# Side-chain substitutions in a minibinder against a clostridial KOW domain-containing protein

The binder covered a patch of short strands and loops on a KOW domain-containing protein from Clostridia. Hydrophobic side chains lay at the middle of this surface, with lysines and arginines around its rim. Every structure and outcome here was computed, so each is a prediction of binding and none is a measurement.

Target: MLRRGTVVVSLKGHDQGTLMCVLGVNEKAVLVCDGRERKLSKPKSKNPKHIRPLDRYLSEEQLRTDKQIRKALKLIAEE

Starting binder (93 residues): NNSQEELSQLSDENLLFELLKFLYQEGLAEESIEEIMKKAKEVKEKYPDLSYREVFRKAKKEFEKEAEKAGGEKGEEAMVQSIYLDMFLEYIQ

This is the structural model for those sequences.
Amino acid sequence: MLRRGTVVVSLKGHDQGTLMCVLGVNEKAVLVCDGRERKLSKPKSKNPKHIRPLDRYLSEEQLRTDKQIRKALKLIAEE
Amino acid sequence: NNSQEELSQLSDENLLFELLKFLYQEGLAEESIEEIMKKAKEVKEKYPDLSYREVFRKAKKEFEKEAEKAGGEKGEEAMVQSIYLDMFLEYIQ
């Protein structure tokens, strides 16, 4: 399910194969960041067809800073 | 005790400021915040009879049109700005 907090894998672009988290959605696009190349200050809009949702979610606490996002995504990537 | 009319009136009058607070809380860069606030103010100025909820819906659609028209980096930025307005509208729902 795509919602705020959903962890996704990028399927297309130079970020293909990397984990990101969802900040928000609308009918046309998904707002994502990873706390690294795409920080909270400059998130990216992606086509929903170019991401795959995982059944993993970040909490509001984990979404608060780039550092917390990086930490959470790294742990999920190492599972 | 606030009446429902007073809460509703204060809510609409303050929604532009609430949007500004929301965007800062989300961590968005100042230049993007400025673009969103500018668009909302321009829409309200052009259509003064609209409530701020209607202004924000119209501003989001204007950013969507800009995103479709511009493409590239400018188009991506406009789509991001549209999504933030959708996020705020859901937040105050």
């Amino acid at each position: 399910m795509l919602r705020r907090g959903t962890v996704v894998v990028s399927l297309k672009g130079h970020d293909q194969g990397t984990l990101m988290c969802v900040l928000g959605v609308n009918e046309k696009a998904v707002l994502v960041c990873d706390g690294r190349e795409r920080k909270l200050s400059k998130p990216k809009s992606k086509n929903p067809k170019h991401i795959r949702p995982l059944d993993r979610y970040l909490s509001e606490e984990q979404l608060r800073t780039d550092k917390q996002i990086r930490k959470a995504l790294k742990l999920i990537a190492e599972e | 005790n606030n009446s429902q009319e007073e809460l509703s009136q204060l809510s609409d009058e303050n929604l532009l400021f609430e949007l500004l607070k929301f965007l800062y809380q989300e961590g968005l860069a100042e230049e993007s915040i400025e673009e969103i606030m500018k668009k909302a103010k321009e829409v309200k100025e052009k259509y003064p009879d609209l409530s701020y909820r209607e202004v924000f819906r119209k501003a989001k659609k204007e950013f969507e049109k800009e995103a479709e028209k511009a493409g590239g980096e400018k188009g991506e930025e406009a789509m991001v700005q549209s999504i933030y307005l959708d996020m705020f509208l859901e937040y105050i729902q």

Each round altered the parent, meaning the best design so far, and was compared with it. Substitutions always refer to the binder.

## Helix 5 and its surroundings

Round 1 combined G27→E, at a loop glycine that grazed target L40 and S41, with V80→S, at a helix 5 valine resting on target L31. The prediction came out about level, and the parent stayed. The glutamate lay against target L40, while the serine only brushed L31 and its neighbours. A gain and a loss may have cancelled, or neither mattered much.

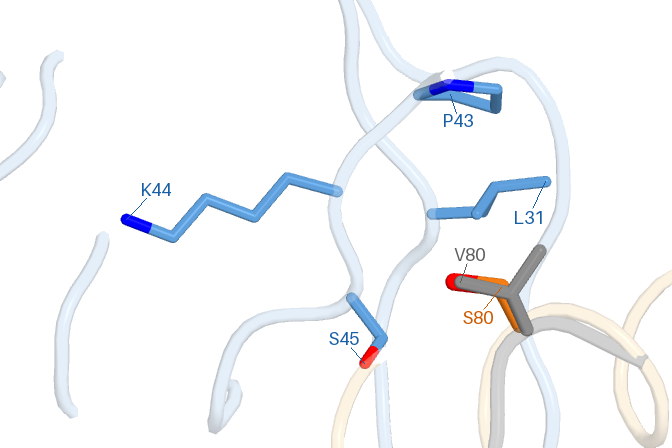
V80→S beside target L31, P43, K44 and S45, with the old side chain in gray, the new one in orange and target residues in blue. Each close-up shows one of several predicted models, with close polar atoms joined by dashes; some don't hold up in repeat predictions, and the text doesn't count them.

Round 2 paired E76→K with M79→I. The glutamate had formed a salt bridge with target R38, and the methionine had touched target K28, A29 and S45. This variant fell far behind in the prediction, and no reliable complex was modelled. Lysine may have been repelled by the basic rim, or the branched isoleucine may have lacked methionine's reach.

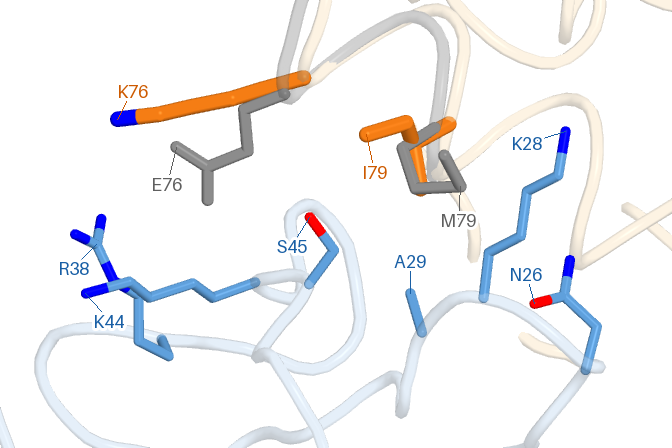
E76→K and M79→I near target K28, A29, R38 and S45.

In round 3, D86→F replaced an aspartate hydrogen-bonded to target N26. It came out behind. The ring lay against target V25 and N26, a contact that apparently did not repay the lost hydrogen bond in this parent.

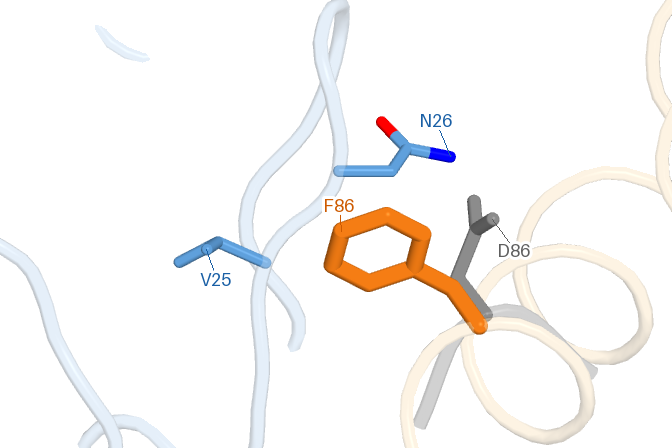
D86→F beside target V25 and N26.

Round 4 tested E64→Y, at a helix 4 residue touching target K28, with E76→M, at the partner of target R38. The prediction put the pair behind. Tyrosine met target E27 and K28, and methionine met target K44 and S45, hydrogen-bonding to the latter's backbone. The R38 salt bridge and binder D86's bond to target N26 disappeared. Removing two acids beside a basic surface plausibly contributed.

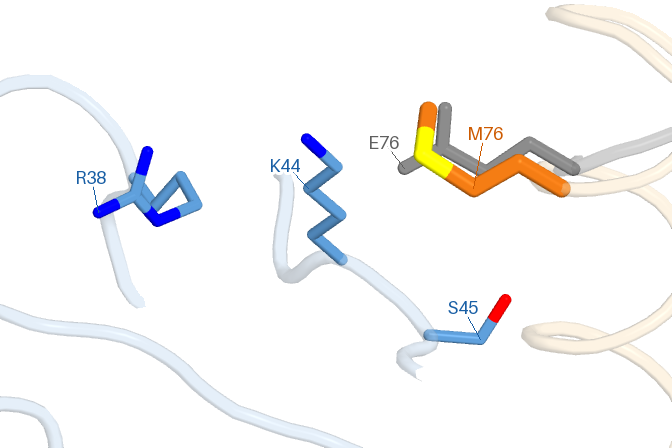
E76→M among target R38, K44 and S45.

## The binder loop and the hydrophobic centre

Round 5 introduced L28→F and A29→F. The leucine had skimmed target L40, S41 and P43, while the alanine sat against target S41, joined to it by a backbone-to-backbone hydrogen bond. The variant landed far behind, without a dependable predicted pose. Two rings may have crowded this close approach of the chains.

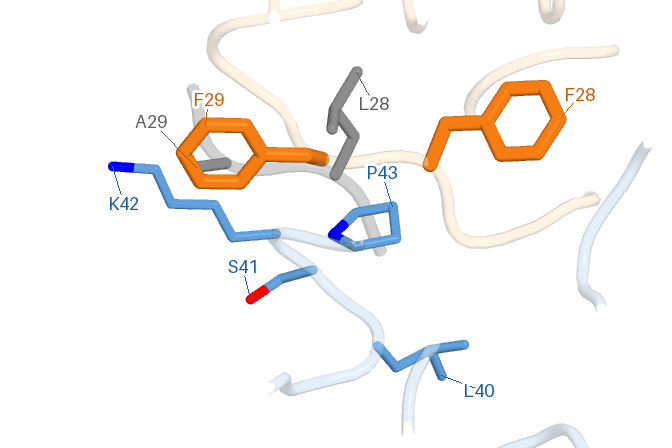
L28→F and A29→F near target L40, S41, K42 and P43.

Round 6 made L28→F alone, at the same lightly touching position. It came out behind, though by less than the pair. The ring only grazed target L40 and S41, adding bulk without evident benefit. The comparison suggested that A29→F had deepened the previous loss.

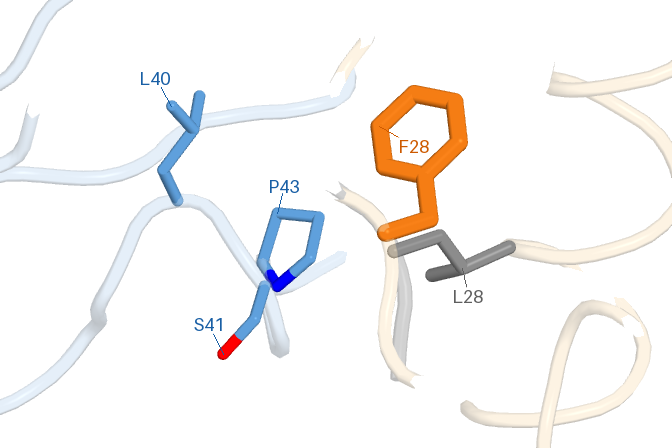
L28→F beside target L40, S41 and P43.

In round 7, I83→Y changed a helix 5 residue seated on target A29 and L31. The prediction placed it far behind. Tyrosine contacted target G24, V25, N26 and L31, but the salt bridges to target R4 and R38 were lost. The larger side chain probably shifted the binder out of its fit.

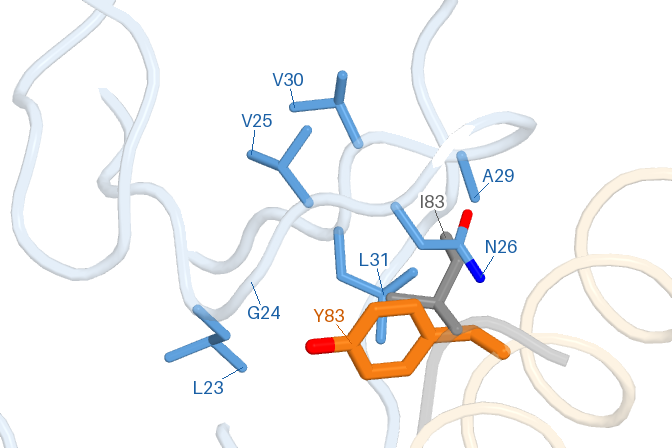
I83→Y over target G24, V25, N26, A29 and L31.

## Helix 3 and the contacts of helix 5

Round 8 joined K39→Y, at a helix 3 position with no lasting target contact, to D86→F, at the aspartate bonded to target N26. The pair came out ahead in the prediction and became the parent. Phenylalanine again lay against target V25 and N26, as binder I83 now did too, while the tyrosine made no steady contact. Since D86→F alone had fallen behind, K39→Y evidently mattered, by itself or in combination, but the contacts did not show how.

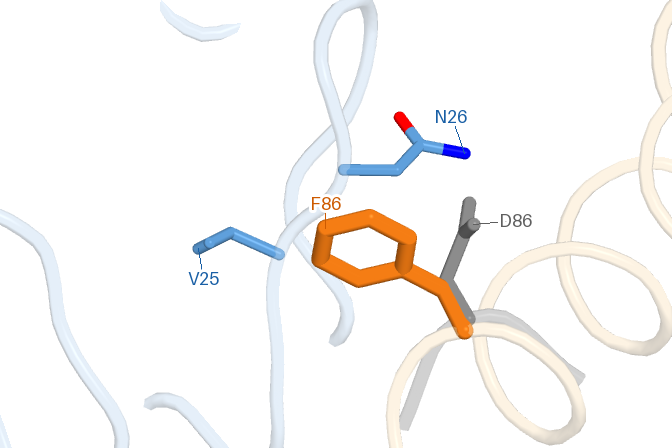
D86→F with target V25 and N26.

Round 9 made A29→Y, at the loop residue bonded to target S41, and Y84→K, at a tyrosine covering target L31 and P43. This design finished far behind, and no trustworthy pose emerged. Bulk in the loop and a charge facing a hydrophobic patch were both plausible causes.

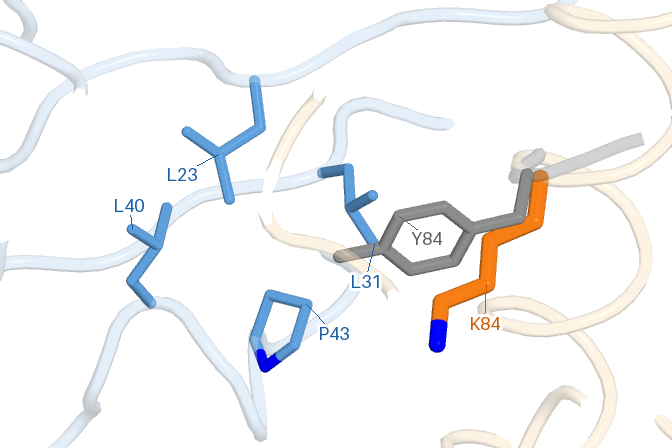
Y84→K near target L23, L31, L40 and P43.

Round 10 paired E64→K with I83→L. The glutamate had only brushed target K28, whereas the isoleucine spanned target G24, V25, N26, A29 and L31. The prediction left the variant far behind. Lysine formed a salt bridge with target E27 and touched K28, while leucine lost target G24 and A29. Either the altered shape at the centre or the positive charge beside K28 could have been responsible.

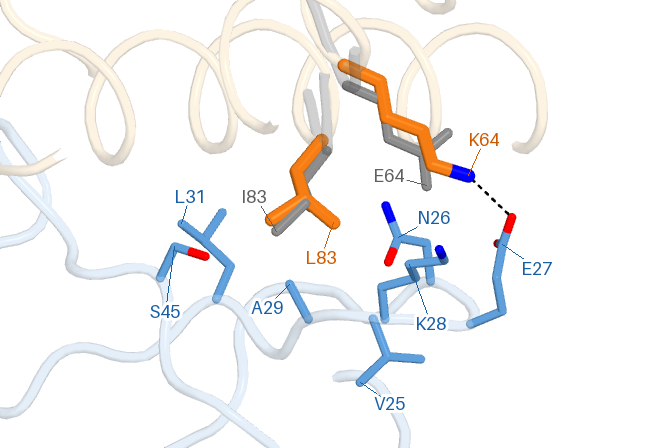
E64→K and I83→L near target V25, N26, E27, K28, A29 and L31.

Round 11 combined A40→V, which had no steady target contact, with I83→V at that same central isoleucine. It too came out far behind. The valine at 40 stayed clear of the target, the one at 83 lost target A29, and binder Y84 lost target P43. Together with the tyrosine and leucine variants, this suggested a need for isoleucine's particular shape, although A40→V might also have disturbed the fold.

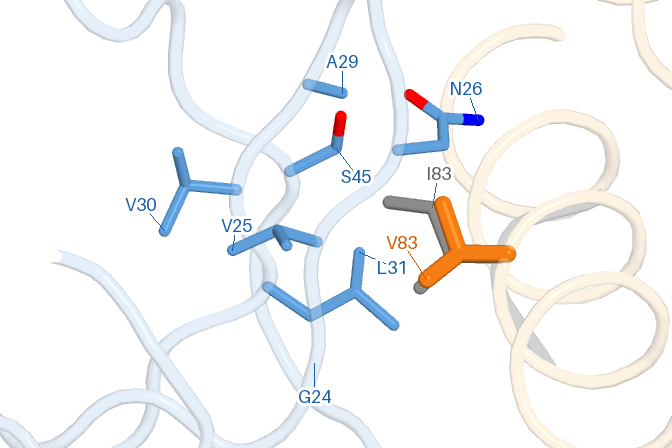
I83→V over target G24, V25, N26, A29 and L31.

In round 12, V80→M and Y84→M replaced residues that both leaned on target L31, the tyrosine also reaching target P43. The predicted result was far behind the parent. The methionine at 80 kept L31, but the one at 84 made only glancing contact, and binder I83 lost target V25. Flexible chains may have filled this patch less well than the valine and the ring.

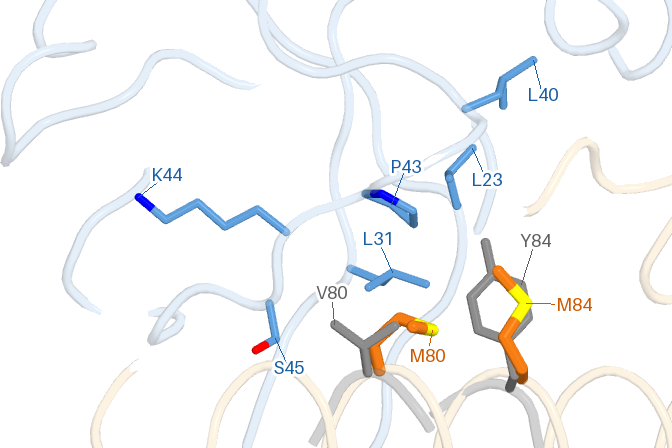
V80→M and Y84→M near target L31 and P43.

## The rim and the outlying positions

Round 13 tested E26→M, at a helix 2 glutamate salt-bridged to target R4. It came out ahead and was carried forward. Methionine lay against R4, perhaps using the arginine's aliphatic stem where an exposed ion pair had offered little. The helix 5 contacts also shifted: binder V80 gained target P43, Y84 lost it, and binder M87 left target L23 and G24.

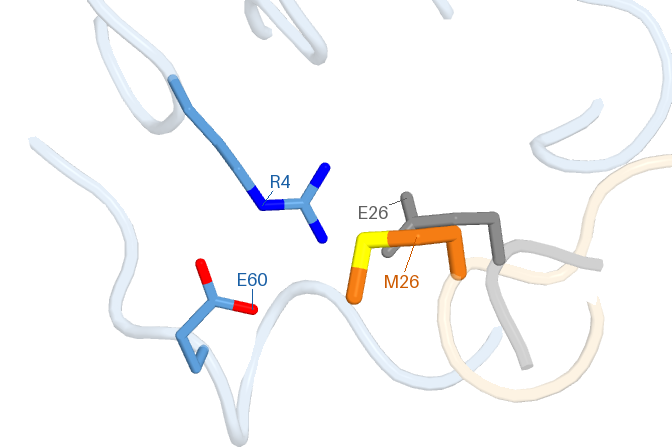
E26→M with target R4 and E60.

Round 14 coupled A29→L, at the loop residue against target S41, with F63→L, at a helix 4 residue lacking steady target contact. The pair slipped behind in the prediction. The loop kept its backbone hydrogen bond and the leucine at 63 stayed off the target, but binder V80 lost target P43. Loop crowding or weaker packing within the binder could have accounted for this.

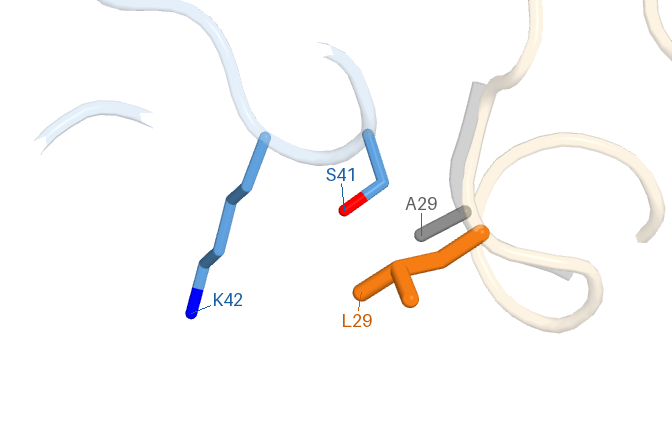
A29→L beside target S41 and K42.

Round 15 made D49→N in a loop away from the target. The prediction was essentially unchanged, and the parent was retained. Asparagine likewise made no steady contact. Binder M26 lost its contact with target R4, suggesting that this contact contributed little.

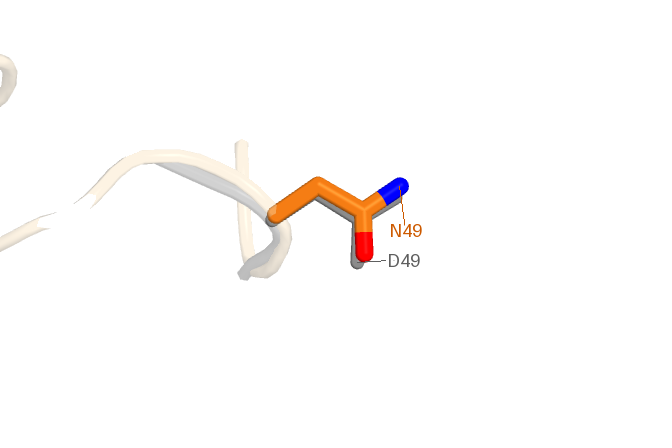
D49→N, with no target residue close enough to be drawn.

Round 16 combined E76→S with V80→T. In this parent the glutamate touched target K44 and S45 and hydrogen-bonded to the S45 backbone, while the valine touched target L31 and P43. The variant came out ahead and became the parent. Serine kept K44 and the hydrogen bond, and threonine, shaped much like valine, kept both its partners. Salt bridges appeared from binder E73 to target R38 and from binder E31 to target K42, while binder I83 lost target A29 and Y84 lost target L31. The smaller serine may have let the rim settle, but neither substitution was tested alone.

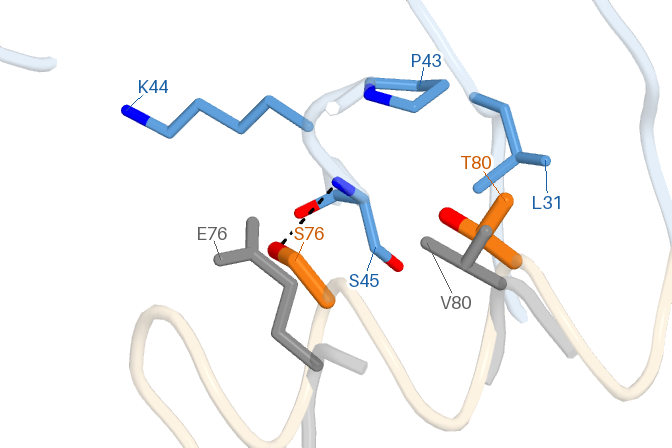
E76→S and V80→T beside target L31, P43, K44 and S45.

## The interface as a whole

The best design carried E26→M, K39→Y, E76→S, V80→T and D86→F. It came out far ahead of the starting binder in the prediction, with a confidently modelled interface.

Final binder: NNSQEELSQLSDENLLFELLKFLYQMGLAEESIEEIMKYAKEVKEKYPDLSYREVFRKAKKEFEKEAEKAGGEKGSEAMTQSIYLFMFLEYIQ

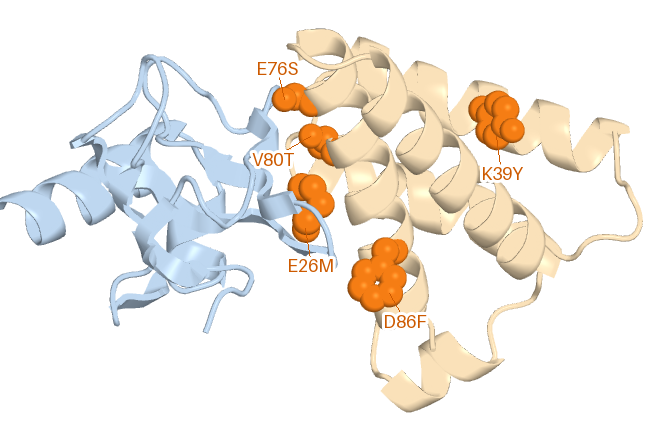
The final complex, with the target in pale blue, the binder in pale orange and side chains that differ from the start as orange spheres.

At the centre, the predictions favored isoleucine at binder position 83, over target G24, V25, N26 and L31. Beside it they favored a compact, branched residue at 80, against target L31 and P43, and retained M79 against target A29 and S45. In the loop they favored a small residue at binder position 29, with its backbone bonded to target S41.

Around the rim, the favored design set acids against the target's bases: binder E31 against K42, E64 and E68 against K28, and E73 against R38. Not every base needed an acid, since methionine was preferred at binder position 26, facing target R4, and serine served at 76, beside target K44 and S45. Phenylalanine at 86 was favored only in the company of Y39.

The predictions argued against reshaping binder I83 or enlarging loop positions 28 and 29. Less firmly, because these changes came only in pairs, they disfavored replacing binder Y84 or placing lysines opposite the basic rim.